# Tuning an antibody Fv against a *Demequina lutea* transcriptional regulator

This Fv covers an exposed helix on a transcriptional regulator from *Demequina lutea*, along with the loop and strand that follow it. The surface mixes acidic, polar and hydrophobic side chains.

Target: MGILTVTHQARRADFTYLRDALGLTAGNLSQHLTVLEDAGLITVEKGYEGKRARTWVQLTRDGKQALRDEIATLKSLIGTIDGA

Starting Fv: VH: QVQLQQSDAELVKPGASVKISCKASGYTFTDHKIHWAKQKPEQGLEWIGYIFPRNGDTKYNEKFKGKATLTADKSSSTAYMQLNSLTSEDSAVYFCKRNGKKHWGQGTTLTVSS VL: DIQMTQSPASLSVSVGETVTITCRASENVGKGLAWYQQKQGKSPQLLVYAVSRRIDGVPSRFSGSGSGTQYSLKINSLQSEDFGSYYCQHLNNGTRTFGGGTRLEIK

This is the structural model for those sequences.
């Protein structure tokens, strides 16, 4: 949820930004990104900003759908709790 | 509908090289990495590596460095895996896959025999 | 190198039964744990990622759980289409390691 949300808001996020925004270690974030990419929810691309190596993360169509589905589920749960 | 169509089964001699193809359709080829895996009946699955067609980036399982070379041709939407210096230990079914639930090729059987 | 020890190696069960397949890692693998299903003669398919997250379209009778070094896949009320082989997989940026597999057969 956190990685998909932050990446969606930024449209495209680099690794350092995600690490700092989410308060994760580099190793922990790297594993989460690998898991999400293998599941088809994000793409991870290495590139450069000037001479500095950068790692970029972006949601796929499936990733955007997964985020929408999670938001819809949370809204439904909140509505159920309010009605109860 | 995403499809990954692999080349036909190969029967080759020890010491030769083979190049297995994986033609992608139903999505934008440059948007997703293509992974390769090896499966022997008695040993299960092994990850070989991936290529990202957009920029040519590769990553290899250390066990397969020097054995496998991954390439991609954007114009034909085809990924390739070359296996060098073949031995009987390379006899297996090889799969390409895209990230996601079910985006696997049908498999290519490689038989290395004298 | 992380070893993934999967058990049982094979299991004979009837439709309607509940099964649990386990996967033990040689060290803590965190959320880097996935489960694949492979039916005979077919390619593998991803069922579960991040330990417990079902991929879209996977029935709720499949549930993954675990932490640290001990992980399991539970299949409630087994259906005839569930027979085949199951593999756990550890993954991180540098490696992807499959367990040895569990063959689930009709009793």
């Amino acid at each position: 949820m956190g990685i998909l949300t932050v990446t969606h808001q930024a449209r495209r996020a680099d690794f350092t930004y995600l690490r700092d925004a989410l308060g994760l270690t580099a190793g922990n974030l790297s594993q989460h990104l690998t898991v999400l990419e293998d599941a088809g929810l994000i793409t991870v691309e290495k590139g450069y900003e000037g001479k500095r190596a950068r790692t970029w993360v972006q949601l796929t169509r499936d990733g955007k759908q997964a985020l929408r589905d999670e938001i819809a589920t949370l809204k439904s749960l909140i509505g159920t709790i309010d009605g109860a | 509908q995403v499809q990954l169509q692999q080349s036909d089964a190969e029967l080759v001699k020890p010491g030769a090289s083979v190049k297995i193809s994986c033609k992608a359709s139903g999505y934008t080829f440059t948007d997703h990495k293509i992974h390769w895996a090896k499966q022997k009946p008695e040993q299960g699955l092994e990850w070989i590596g991936y290529i990202f067609p957009r920029n040519g980036d590769t990553k290899y399982n250390e066990k397969f460095k020097g054995k496998a070379t991954l390439t991609a041709d954007k114009s034909s939407s085809t990924a390739y895996m070359q296996l060098n210096s073949l031995t009987s230990e390379d006899s297996a079914v090889y799969f390409c896959k895209r990230n996601g639930k079910k985006h696997w090729g049908q498999g290519t059987t490689l038989t290395v025999s004298s | 190198d992380i070893q993934m020890t999967q058990s049982p190696a094979s299991l004979s069960v009837s439709v309607g039964e509940t099964v649990t397949i386990t996967c033990r890692a040689s060290e803590n693998v965190g959320k880097g744990l996935a489960w694949y299903q492979q039916k005979q003669g077919k390619s593998p398919q991803l069922l579960v990622y991040a330990v417990s997250r079902r991929i879209d379209g996977v029935p709720s009778r499949f549930s993954g759980s675990g932490s640290g070094t001990q992980y399991s896949l539970k299949i409630n009320s087994l259906q005839s289409e569930d027979f085949g082989s199951y593999y756990c997989q550890h993954l991180n940026n540098g490696t992807r390691t499959f367990g040895g597999g569990t063959r689930l057969e009709i009793k």

All structures and binding outcomes here are a model's predictions rather than measurements. Numbering is sequential along each chain; binder residues are marked VH or VL, and the rest belong to the target. Each variant is built on and compared with the baseline, the best design so far.

## 1. VL 49, 50 and 90

With VL Tyr49 to Arg, VL Ala50 to Lys and VL His90 to Phe, the Fv is less likely to bind, by the model. No reliable pose emerges. Of the original residues, only VL Tyr49 makes substantial contact, covering target Val35, Ala39 and Leu41. Putting charge on that hydrophobic patch may be the problem.

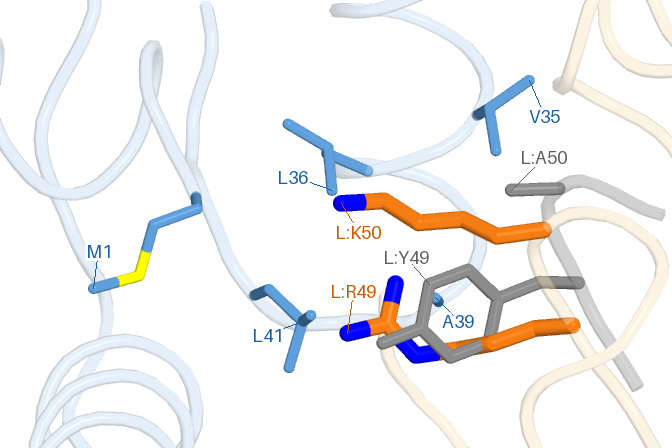
VL Tyr49 to Arg and VL Ala50 to Lys are overlaid on the earlier pose, with old side chains gray, new ones orange and target residues, including Val35, Ala39 and Leu41, blue. In every panel, a dashed line is a polar contact in that particular model; some don't hold up in repeat predictions, and the text doesn't count them.

## 2. VL 55 and 93

Changing VL Ile55 to Met and VL Asn93 to Ser improves the modelled interface, and both join the baseline. VL 55 still rests on Ala39 and VL 93 keeps its backbone hydrogen bond to Thr34, so the contacts do not explain the gain.

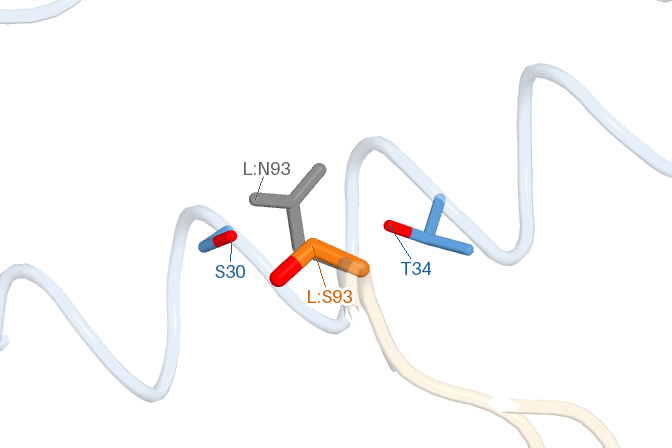
VL Asn93 to Ser is shown beside target Ser30 and Thr34.

## 3. VH 54 and VL 50

VH Arg54 to Glu with VL Ala50 to Lys makes predicted binding far less likely. The model cannot place this Fv with confidence. VH Arg54 forms a salt bridge with Glu45 in the baseline, so reversing its charge plausibly causes repulsion. The lysine also brings charge near hydrophobic Val35.

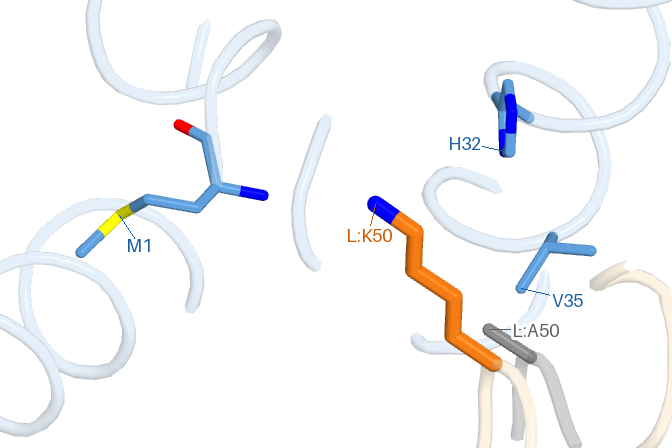
VL Ala50 to Lys appears with target Met1, His32 and Val35.

## 4. VH 33 and VL 29

After VH Lys33 to Gln and VL Val29 to Phe, the modelled interface deteriorates sharply. There is no dependable pose to inspect, but glutamine cannot keep the salt bridge to Glu37. VL Val29 bonds to Gln31 through its backbone, which a bulky ring might displace.

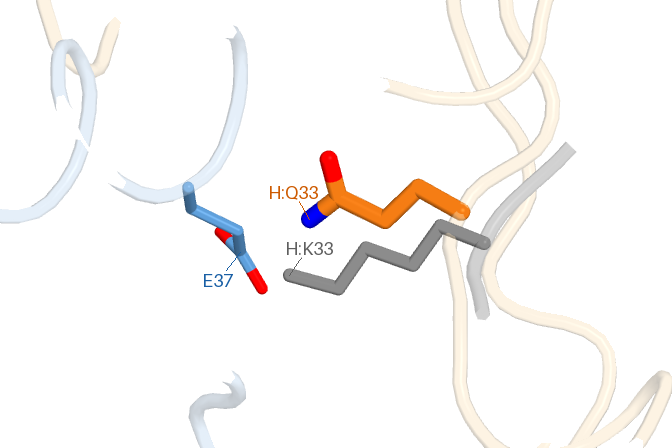
VH Lys33 to Gln is drawn with target Glu37.

## 5. VH 54, VL 31 and 91

Combining VH Arg54 to Lys, VL Lys31 to His and VL Leu91 to Asn lowers the predicted likelihood of binding. The first two positions keep their contacts, while VL Asn91 only grazes Thr34, Val35 and Asp38, where leucine packs. Polarity beside Val35 may contribute, though the change is not isolated.

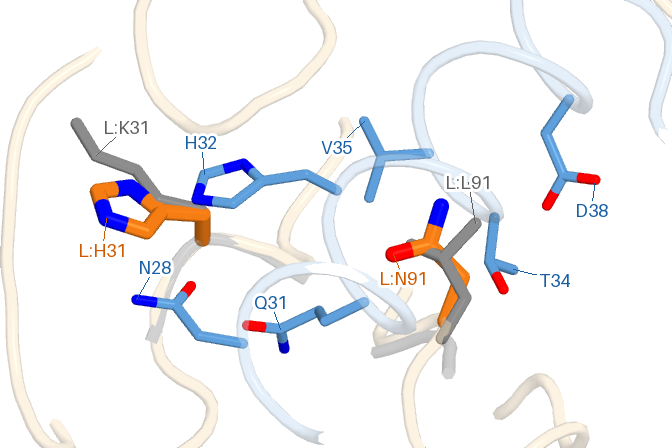
VL Leu91 to Asn and VL Lys31 to His appear with target Gln31, His32, Thr34, Val35 and Asp38.

## 6. VL 32

VL Gly32 to Leu makes the modelled interface deteriorate. Leucine gains packing against Gln31 and Thr34, but VL Val29 loses its bond to Gln31, VL Lys31 leaves His32 and VL Leu46 leaves Ala39. The added bulk seems to shift how the Fv sits.

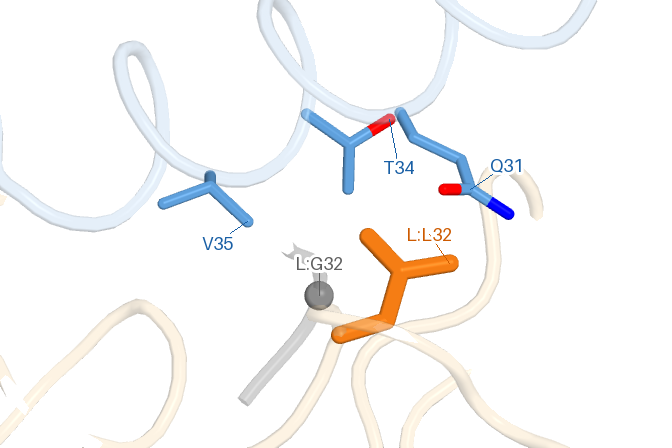
VL Gly32 to Leu is shown near target Gln31, Thr34 and Val35.

## 7. VL 31, 32 and 95

With VL Lys31 to Phe, VL Gly32 to Leu and VL Thr95 to Asn, the Fv is more likely to bind, by the model, and becomes the baseline. VL Phe31 spreads across Gln31, His32 and Val35, VL Leu32 meets Gln31, and VH Arg54 adds packing against Glu45. Backbone hydrogen bonds to Gln31 and Thr34 are lost.

The leucine that hurts alone is thus acceptable in this company. The neighboring ring is a plausible reason, although VL Asn95, which has no persistent target contact, could act indirectly.

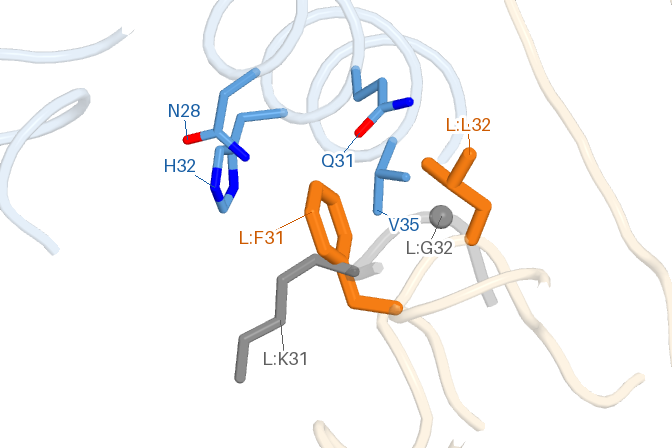
VL Lys31 to Phe and VL Gly32 to Leu appear with target Asn28, Gln31, His32 and Val35.

## 8. VH 100 and VL 32

Taking VH Gly100 to Tyr and VL Leu32 to Phe leaves the Fv far less likely to bind, by the model. Its pose becomes uncertain. VH Gly100 sits close enough for a backbone-to-backbone hydrogen bond with Asp38, probably leaving little room for a ring. The phenylalanine may also crowd Gln31.

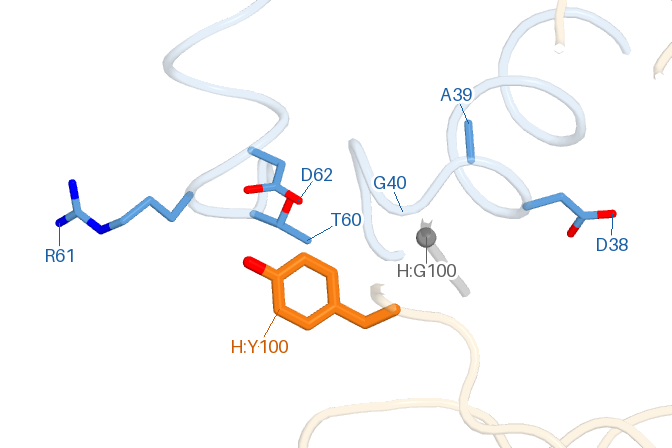
VH Gly100 to Tyr is drawn near target Asp38, Ala39, Gly40 and Thr60.

## 9. VH 54, VL 31 and 96

VH Arg54 to Tyr, VL Phe31 to Trp and VL Arg96 to Tyr bring a large deterioration in the modelled interface. No trustworthy pose results. Removing the arginines sacrifices salt bridges to Glu45 and Asp38, and tryptophan may fit the helix less well than phenylalanine.

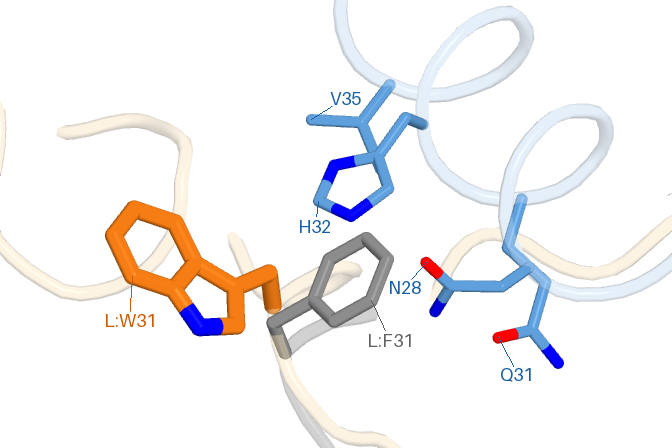
VL Phe31 to Trp is overlaid on the earlier pose beside target Gln31, His32 and Val35.

## 10. VH 33 and VL 31

For VH Lys33 to Gln plus VL Phe31 to Leu, the model finds binding less likely. The Glu37 salt bridge becomes a hydrogen bond, VL 31 no longer packs against Gln31 or Val35, and VL Met55 leaves Ala39. New VH contacts with Thr43, Glu45 and Thr60 apparently do not compensate.

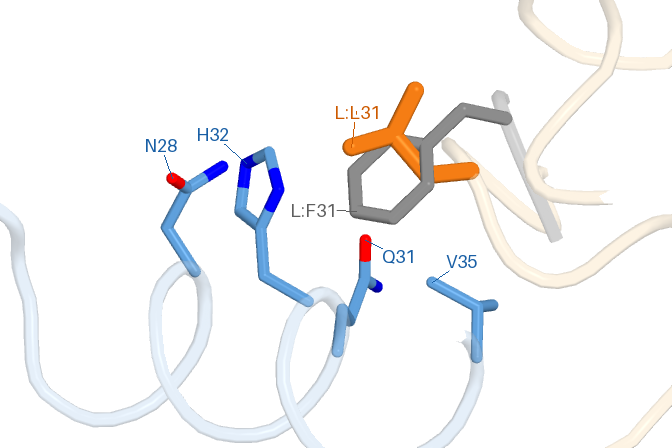
VL Phe31 to Leu is shown with target Gln31, His32 and Val35.

## 11. VH 54, VL 31 and 50

VH Arg54 to His, VL Phe31 to Leu and VL Ala50 to Trp leave predicted binding about as likely as before, so the baseline stays. VL Trp50 hydrogen-bonds to His32 and lies against it, Val35 and Leu36. However, VL Leu31 retains only His32, and VH His54 trades Glu45 for the backbone of Lys46. Gains and losses may cancel.

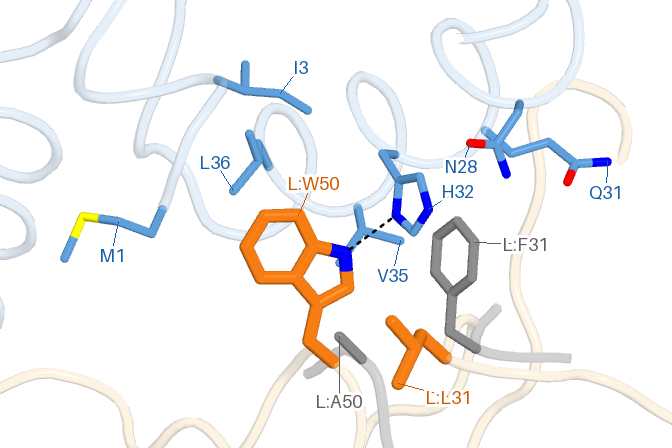
VL Ala50 to Trp and VL Phe31 to Leu appear with target Gln31, His32, Val35 and Leu36.

## 12. VH 52

With VH Phe52 to Gln, the modelled interface improves, and the change is kept. The ring only brushes Val44, glutamine makes no lasting contact, and VH Arg54 loses its Glu45 salt bridge. These contacts leave the gain unexplained, but suggest that this bridge is dispensable.

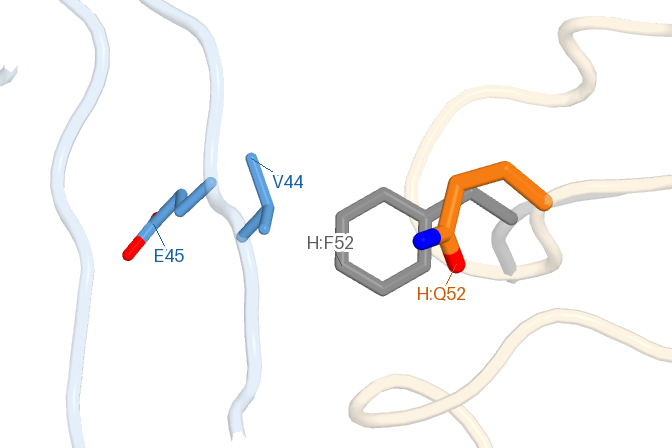
VH Phe52 to Gln is drawn beside target Val44 and Glu45.

## 13. VL 31 and 93

After VL Phe31 to Ile and VL Ser93 to Asn, the modelled interface holds roughly level, and neither is kept. Isoleucine retains Gln31 and His32 but misses Val35, while VL 93 stays peripheral. VL Ala50 takes up Val35 as VL Tyr49 and VL Leu91 release it, so packing seems mostly redistributed.

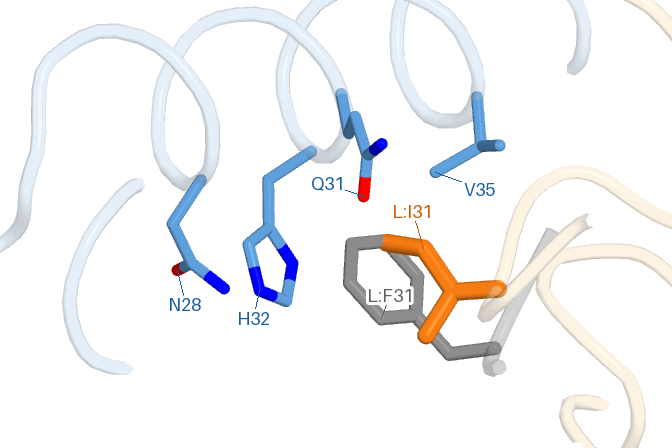
VL Phe31 to Ile is shown near target Gln31, His32 and Val35.

## 14. VH 31 and VL 92

VH Asp31 to Gln and VL Asn92 to Thr make binding far less likely, by the model. VH 31 still skims Thr43, VL 92 loses a faint touch on Thr34, and VL Tyr49 comes off Leu41. Such modest differences do not readily explain so large a drop.

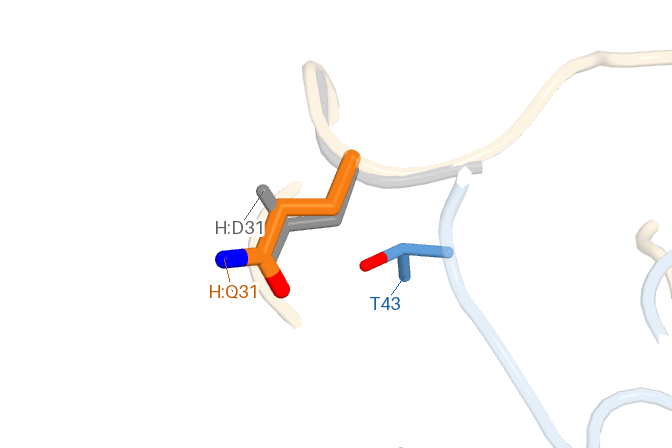
VH Asp31 to Gln appears beside target Thr43.

## 15. VH 32 and VL 32

On changing VH His32 to Asp and VL Leu32 to Val, the modelled interface deteriorates greatly. Valine adds contact with Val35 and the Glu45 salt bridge returns, but VH Asn99 loses its packing against Glu37 and Asp38, and VH Gly100 its bond to Asp38. A loosened CDR-H3 is the likely cost, though either change could cause it.

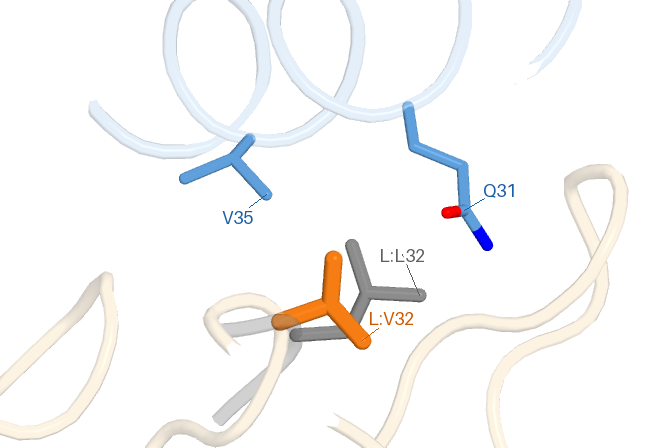
VL Leu32 to Val is drawn with target Gln31 and Val35.

## 16. VL 56 and 91

VL Asp56 to Ala and VL Leu91 to Val raise the predicted likelihood of binding, and both are kept. Alanine removes a negative charge near target Asp69, plausibly easing repulsion. Valine touches Thr34, Val35 and Asp38 only lightly, like asparagine in variant 5, so close packing here appears optional.

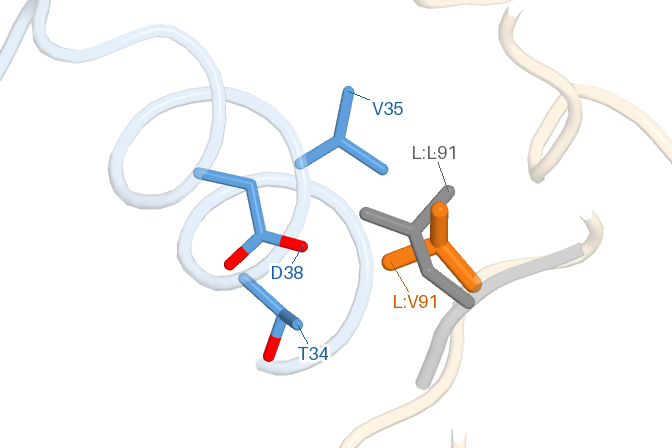
VL Leu91 to Val is shown with target Thr34, Val35 and Asp38.

## The resulting design

Variant 16 is the overall best and, by the model, far more likely to bind than the start, with a confidently predicted interface. It carries VH Gln52 and, in VL, Phe31, Leu32, Met55, Ala56, Val91, Ser93 and Asn95.

Final Fv: VH: QVQLQQSDAELVKPGASVKISCKASGYTFTDHKIHWAKQKPEQGLEWIGYIQPRNGDTKYNEKFKGKATLTADKSSSTAYMQLNSLTSEDSAVYFCKRNGKKHWGQGTTLTVSS VL: DIQMTQSPASLSVSVGETVTITCRASENVGFLLAWYQQKQGKSPQLLVYAVSRRMAGVPSRFSGSGSGTQYSLKINSLQSEDFGSYYCQHVNSGNRTFGGGTRLEIK

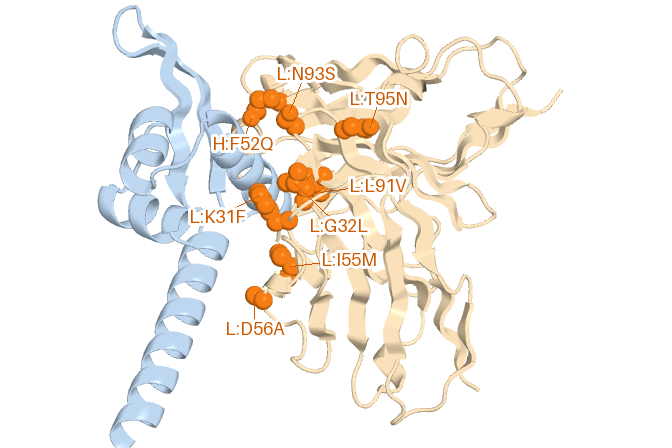
The whole complex shows the target in pale blue, the binder in pale orange and side chains that differ from the start as orange spheres.

## What this target wants

The predictions favor positive partners for the target's acids: VH Lys33 for Glu37, VL Arg96 for Asp38 and VL Arg53 for Glu70. They also favor a compact CDR-H3, with VH Asn99 and VH Gly100 against the backbone of Glu37 and Asp38. Hydrophobic side chains cover the rest, with VL Phe31 and VL Leu32 together over Gln31, His32 and Val35, and VL Leu46, VL Tyr49 and VL Met55 around Ala39.

They argue against charge beside Val35, bulk at VH 100, enlarging VL 32 alone and perhaps an acid near Asp69. Most of these lessons come from grouped changes, so they remain inferences about individual positions.